# A nanobody against glutaredoxin 2 from Thermotogae

A phenylalanine set in a loop, just beyond a leucine and a valine, was the landmark of this site on glutaredoxin 2 from Thermotogae. The surface continued across a short strand to a helix bearing aromatic and charged side chains. Every structure and every effect on binding described here was predicted by computation, and none was measured.

Target sequence: MKAFYFKNKSCSVCKAFFPKFLEICYEYNIPYEIVEVTENQEKSAQLLVFTVPTIIFLDEEGKEVKRFAQYFGTNEIRNFLDRYFTILDQKSGRR

Starting nanobody: QVQLVESGGGLVQPGGSLRLSCAASGFTISTYIVAWFRQAPGKEREGVSWLSADGDKRTYVDSVKDRFTISRHNANNTVYLQMNMLKPEDTAIYYCAAVQDLSGDDVGPVDKYWGQGTQVTVSS

Numbering is sequential along each chain, with no antibody scheme applied. At the start, the nanobody's I33, A35, F37 and W50 surrounded that phenylalanine, the target's F50, while CDR3 followed the target's E64 to R67 and reached the helix carrying R83. Each trial made substitutions in the baseline, the best nanobody up to that point, and was compared with it.

## CDR3 along the strand and helix

Trial 1 made D106L + P109D in CDR3, and computed binding went down. D106 had formed a salt bridge with the target's R83 and a backbone hydrogen bond to K66, while P109 only grazed E64 and V65. The variant could not be placed reliably. Leucine cannot pair with arginine, and losing proline may have loosened the loop, so either change could have been responsible.

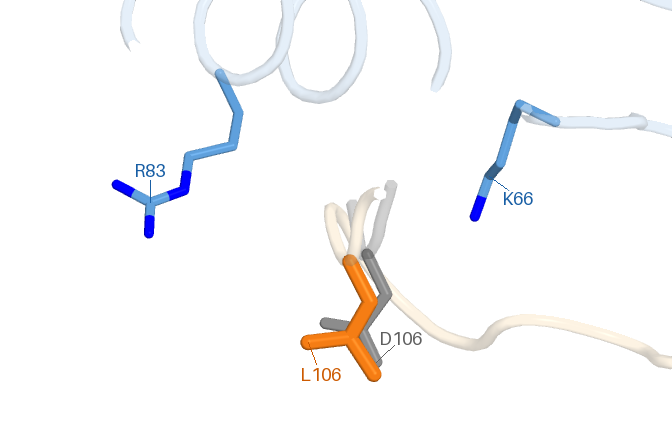
D106L beside the target's K66 and R83, with the old side chain gray, the new one orange and target residues blue. The close-ups each come from a single predicted structure, whose polar contacts are dashed; the text counts only contacts that most of the models share.

The CDR3 pair L102N + D111E, in trial 2, was also disfavored by the calculation. Where leucine had brushed the target's V65 and K66, asparagine hydrogen-bonded to both, and position 111 made no steady contact before or after. However, the nanobody's D106 and G108 lost their backbone bonds to the strand, and D105 left the target's N79. The new bonds seem to have come at the expense of existing ones.

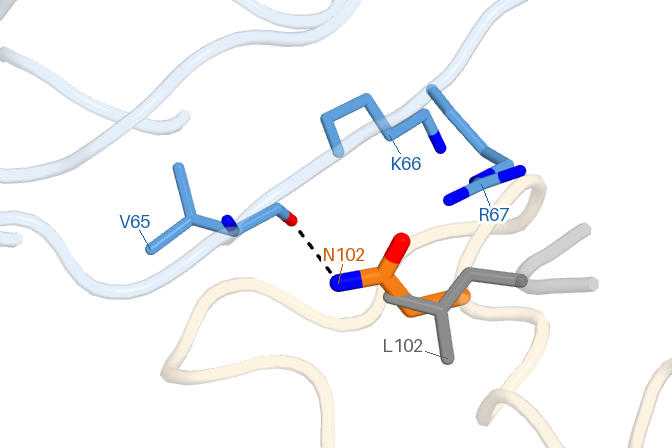
L102N with the target's V65, K66 and R67.

With L102P + V110L in trial 3, the nanobody was predicted to bind more weakly. Proline settled against the target's K66 and R67, and L110 kept valine's contacts with E64, V65 and K66. Despite new contacts with the target's K63 and R83, the same three nanobody residues, D105, D106 and G108, lost the interactions they had lost in trial 2. That repetition suggested that position 102 influenced how the rest of the loop lay.

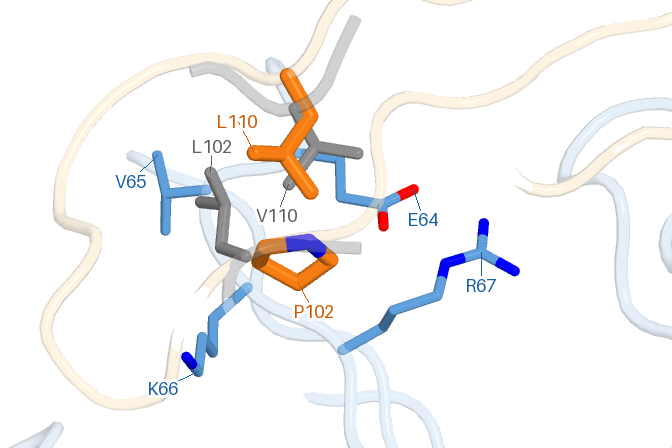
V110L and L102P beside the target's E64, V65, K66 and R67.

Trial 4 introduced D105A + V107F in the middle of CDR3, and predicted affinity increased. Valine had rested against F80, R83, Y84 and I87 of the target helix. Phenylalanine kept those partners and reached V65 and K66 too, plausibly filling a largely hydrophobic space between helix and strand. Alanine stayed against N79 but gave up the salt bridge to R83, and the nanobody's A35 lost touch with the target's F50. The two contributions could not be separated here, and both substitutions entered the baseline.

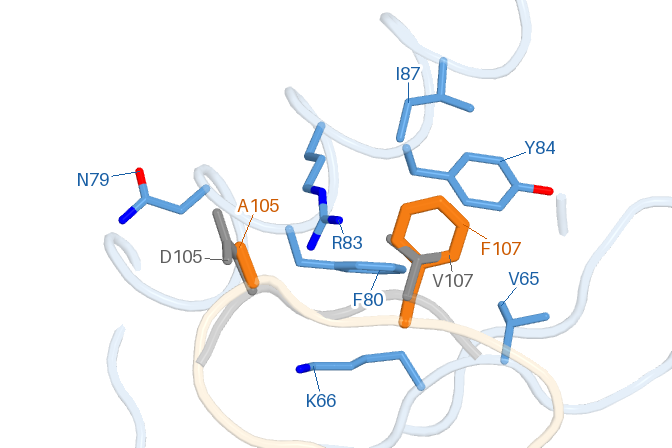
V107F and D105A among the target's V65, K66, N79, F80, R83, Y84 and I87.

In trial 5, G108L + V110N sent computed binding sharply down. These CDR3 residues had paired backbone to backbone with the target, G108 with V65 and V110 with E64, and the valine also lay against both. No dependable pose emerged. Leucine may not have tolerated the backbone shape that glycine allowed, and asparagine would have been a poor replacement for a nonpolar contact.

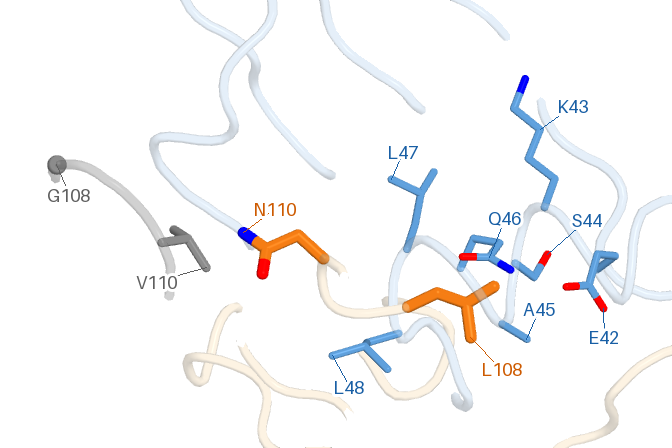
V110N and G108L laid onto the earlier design's pose, with the target's E42 through L48 drawn.

G104F + F107Y, the CDR3 substitutions of trial 6, gave what was expected to be a weaker binder. F104 retained glycine's backbone bond to the target's K66 without finding a partner for its ring, and Y107 touched the same residues as phenylalanine. The nanobody even gained contacts with the target's F50 and K66 elsewhere, so the contacts did not explain the decline.

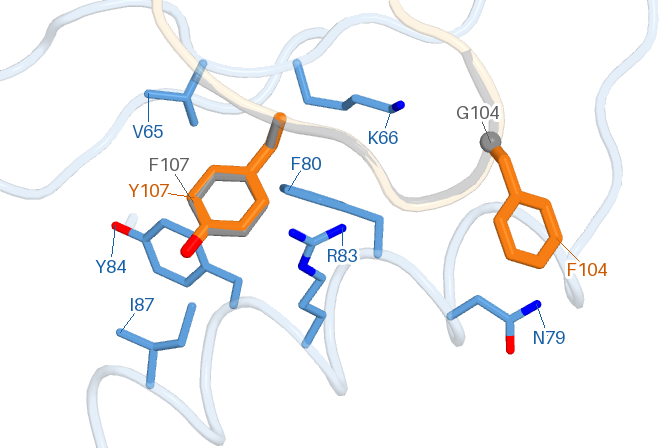
F107Y and G104F with the target's V65, K66, N79, F80, R83, Y84 and I87.

For F107W + V110Y in trial 7, predicted affinity decreased steeply. Larger aromatics replaced both the ring between the target's helix and strand and the valine beside E64 and V65. The resulting complex was too uncertain to interpret, although crowding at either position was a reasonable guess.

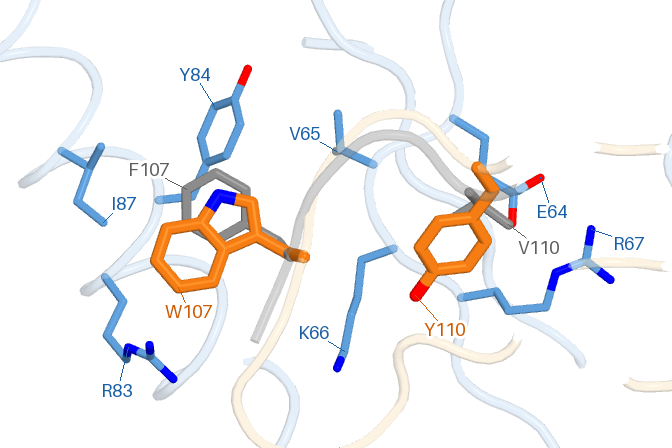
F107W and V110Y near the target's E64, V65, K66, R67, R83, Y84 and I87.

Trial 8 combined D106E + F107Y and left computed binding essentially unchanged. Glutamate kept the backbone bond to the target's K66 but lost the salt bridge to R83, while tyrosine again matched phenylalanine's contacts. That bridge therefore looked dispensable in this setting. The apparent tolerance of tyrosine also cast suspicion on G104F in trial 6, without proving it. The baseline kept D106 and F107.

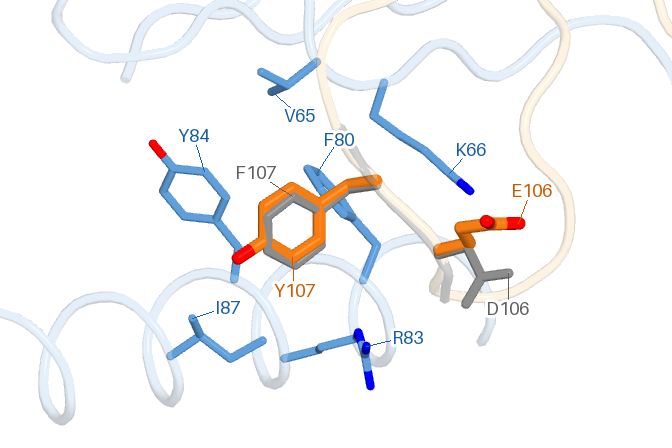
F107Y and D106E beside the target's V65, K66, F80, R83, Y84 and I87.

The single CDR3 substitution L102Y, in trial 9, was favored by the calculation and was carried forward. In this baseline, leucine already made a backbone hydrogen bond to the target's K66, and tyrosine preserved it. The only new contact lay elsewhere, between the nanobody's K112 and the target's L47. The ring may have helped to position the loop, since it had no evident target partner of its own.

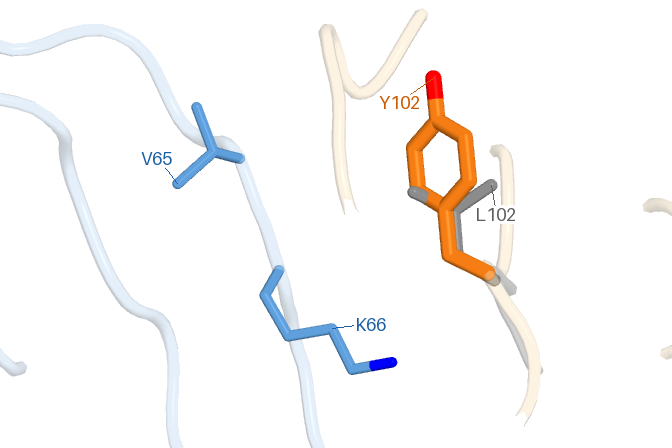
L102Y next to the target's V65 and K66.

## CDR2 and the base of CDR3

Trial 10 made K57Y + A97G, and the nanobody was predicted to bind more tightly. In CDR2, tyrosine took over lysine's contact with the target's Y71, offering a ring to an aromatic neighbor. At the base of CDR3, glycine only skimmed the target's L48, which alanine had pressed against, while the framework's W114 gained the target's Q46. Better ring contact or a closer approach could each explain the gain. Both substitutions joined the baseline.

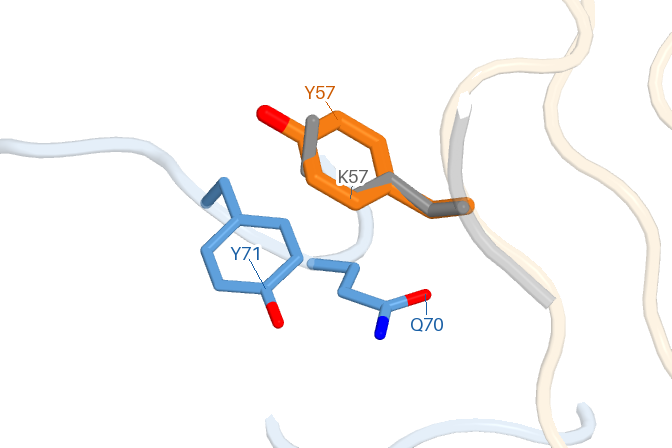
K57Y with the target's Q70 and Y71.

After G97P in trial 11, predicted affinity decreased. Proline restored firm contact with the target's L48, and the nanobody's A35 and F37 gained F50, but its T59 lost F50 and W114 lost Q46. Proline also lacks the backbone NH that normally pairs within the nanobody's sheet here, so it may have shifted this face of the binder. Glycine stayed.

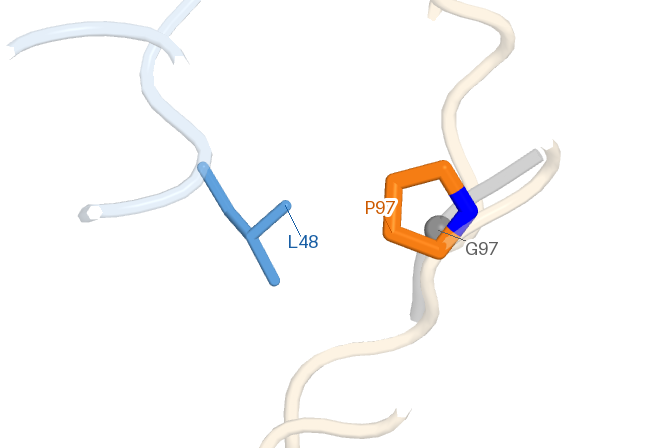
G97P against the target's L48.

## CDR3 near the target's R83 and E64

Trial 12, A105D, restored the starting residue and was strongly disfavored by the calculation. Alanine had sat against the target's N79 and R83, whereas aspartate merely grazed R83 and I87 and did not recover its old salt bridge. The nanobody's Y102, G104 and D106 all lost their backbone bonds to the target's K66, and new contacts with K63, K66 and R67 evidently did not compensate. In the loop as it now stood, a small neutral residue seemed to fit where an acid forced a rearrangement.

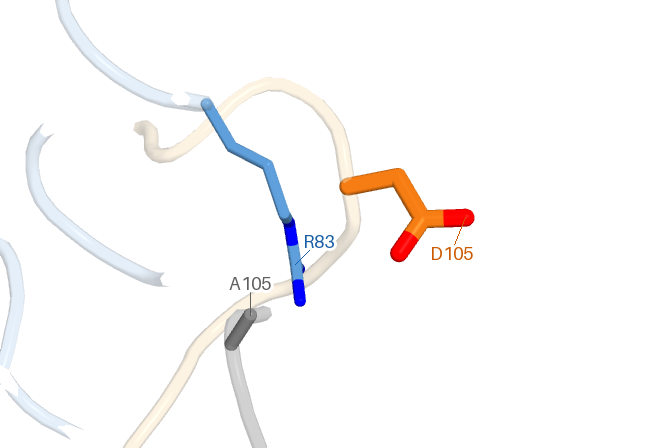
A105D near the target's R83, with the old binder laid onto the new pose.

With K112D in trial 13, computed binding went down steeply. This lysine, late in CDR3, had lain along the target's L47 and L48 and formed a salt bridge with E64, despite the like charge of R67 nearby. The variant had no trustworthy pose. Aspartate would have removed the long aliphatic stem and put an acid near E64, both likely penalties.

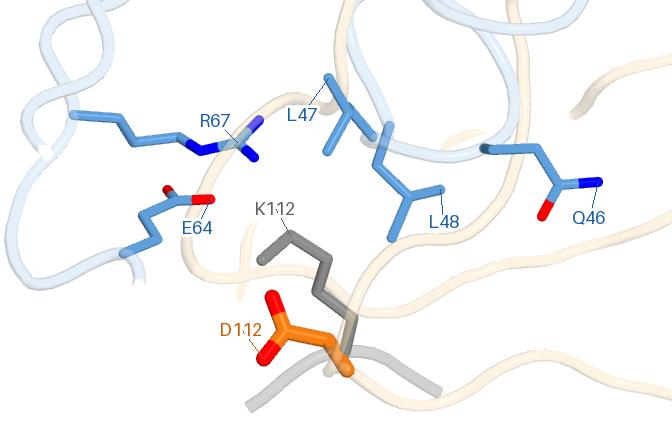
K112D laid onto the earlier design's pose, with the target's Q46, L47, L48, E64 and R67.

F107A + K112E, in trial 14, was expected to be a much weaker binder, and its placement was again unresolved. Alanine removed the ring between the target's V65 and helix, while glutamate reversed the charge facing E64. Given trial 13, the acid might have been enough, so the cost of losing the ring remained unknown.

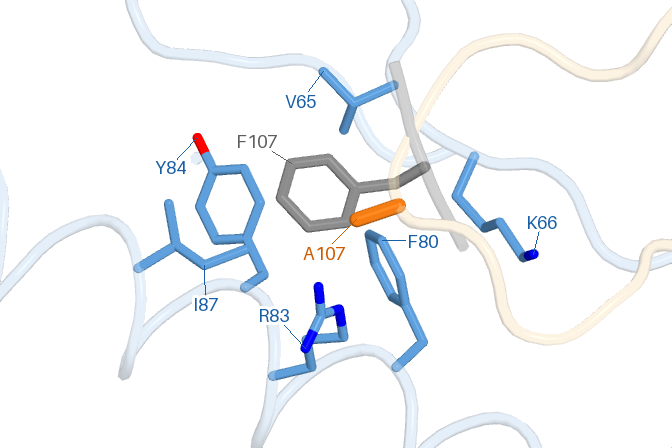
F107A among the target's V65, K66, F80, R83, Y84 and I87.

## Around the target's F50, L48 and K66

Trial 15 brought W50L + G97I, and predicted affinity decreased greatly. The nanobody's W50, in CDR2, had spanned the target's F50, T51 and Q70, a surface that leucine would struggle to cover. Isoleucine added branched bulk where glycine had sat beside the target's L48. With no reliable model of the complex, neither explanation could be preferred.

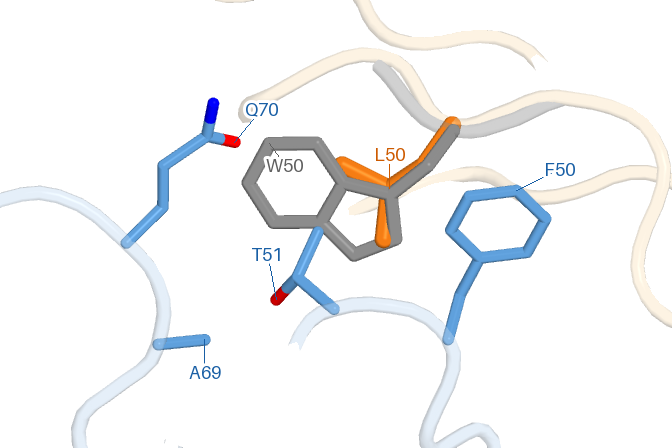
W50L laid onto the earlier design's pose, beside the target's F50, T51, A69 and Q70.

The CDR3 variant V99L + F107I of trial 16 was predicted to bind far more weakly. V99 had nestled against the target's L48 and R67, and F107 had linked helix and strand. Both replacements were hydrophobic, yet no convincing pose was found, which suggested that shape mattered at one or both positions.

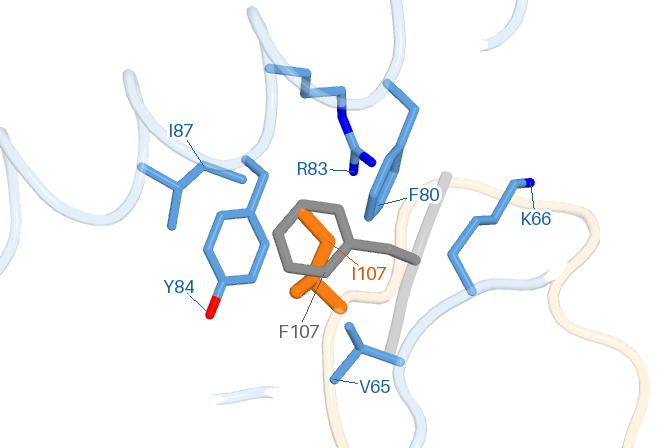
F107I with the target's V65, K66, F80, R83, Y84 and I87.

In trial 17, G97E + Y102T was heavily disfavored by the calculation and left the binding mode uncertain. Glutamate placed a charge near the target's nonpolar L48, and threonine replaced the tyrosine whose backbone had bonded to K66. Burial of the acid or a change in loop shape could have accounted for the loss.

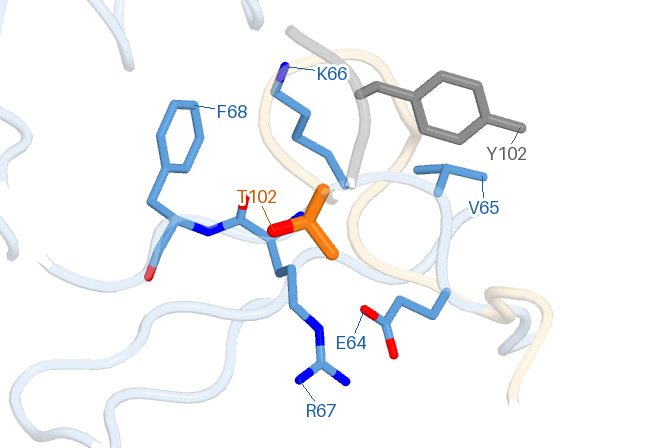
Y102T laid onto the earlier design's pose, with the target's E64 through F68 drawn.

S103N, in trial 18, made no appreciable difference to predicted affinity. Serine and asparagine alike made only glancing contact with the target's K66, as might be expected for a CDR3 position at the margin of the interface. The baseline retained serine.

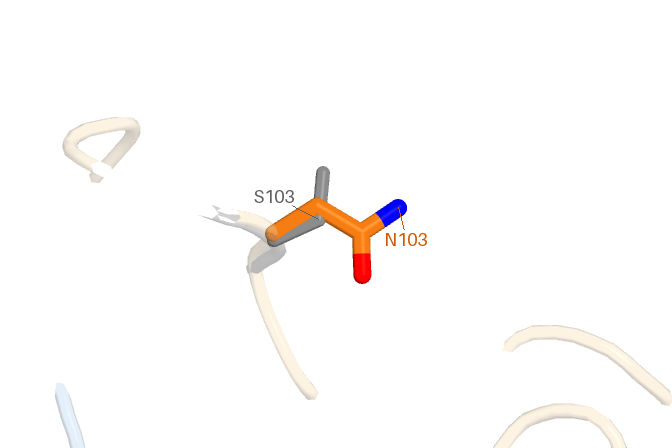
S103N, with no target residue close enough to be drawn.

Trial 19 made V99P, and computed binding went down markedly. Valine had contacted the target's L48 and R67, but the proline variant could not be positioned with any assurance. Proline probably constrained the backbone near the start of CDR3 as well as altering the side chain's fit.

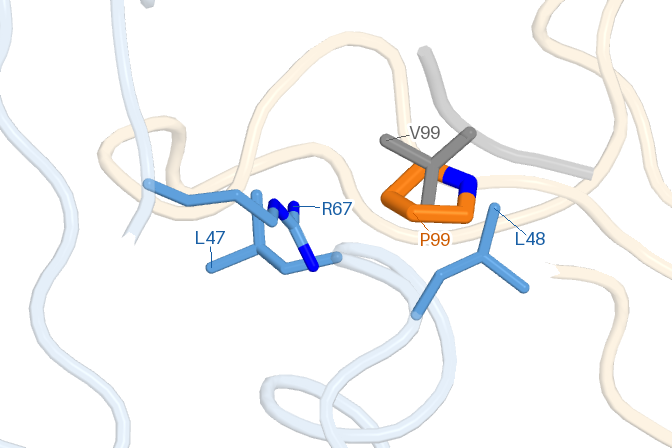
V99P laid onto the earlier design's pose, near the target's L47, L48 and R67.

## The whole interface

The best design was the baseline established in trial 10, carrying K57Y + A97G + L102Y + D105A + V107F. It was predicted to bind far more tightly than the starting nanobody, and its interface was modelled with confidence.

Final nanobody: QVQLVESGGGLVQPGGSLRLSCAASGFTISTYIVAWFRQAPGKEREGVSWLSADGDYRTYVDSVKDRFTISRHNANNTVYLQMNMLKPEDTAIYYCGAVQDYSGADFGPVDKYWGQGTQVTVSS

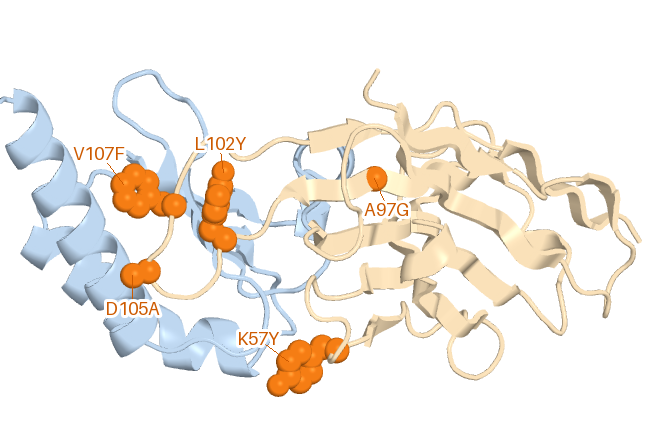
The final complex, with the target pale blue, the binder pale orange and side chains that differ from the start as orange spheres.

## What this target asks of a binder

The predictions favored a CDR3 whose backbone hydrogen-bonded to the target's E64, V65 and K66 through nanobody positions 102, 104, 106, 108 and 110. They favored phenylalanine at 107, between that strand and the helix, with tyrosine apparently tolerated. Single substitutions gave the clearest preferences: tyrosine over leucine at 102, alanine over aspartate at 105, lysine over aspartate at 112 facing the target's E64, and valine over proline at 99 beside L48.

On evidence from paired substitutions, the calculation also favored the nanobody's W50 against the target's F50, a tyrosine at 57 against Y71, glycine at 97, and keeping G108 and V110. The nanobody's F37, R45 and W114 covered the target's A45 region but were never varied.

The predictions argued against acids at 105 and 112 and proline at 97 or 99, and more tentatively against added bulk at 97, 104, 108 and 110. New contacts were not favored when they came with the loss of the loop's backbone bonds to the target strand.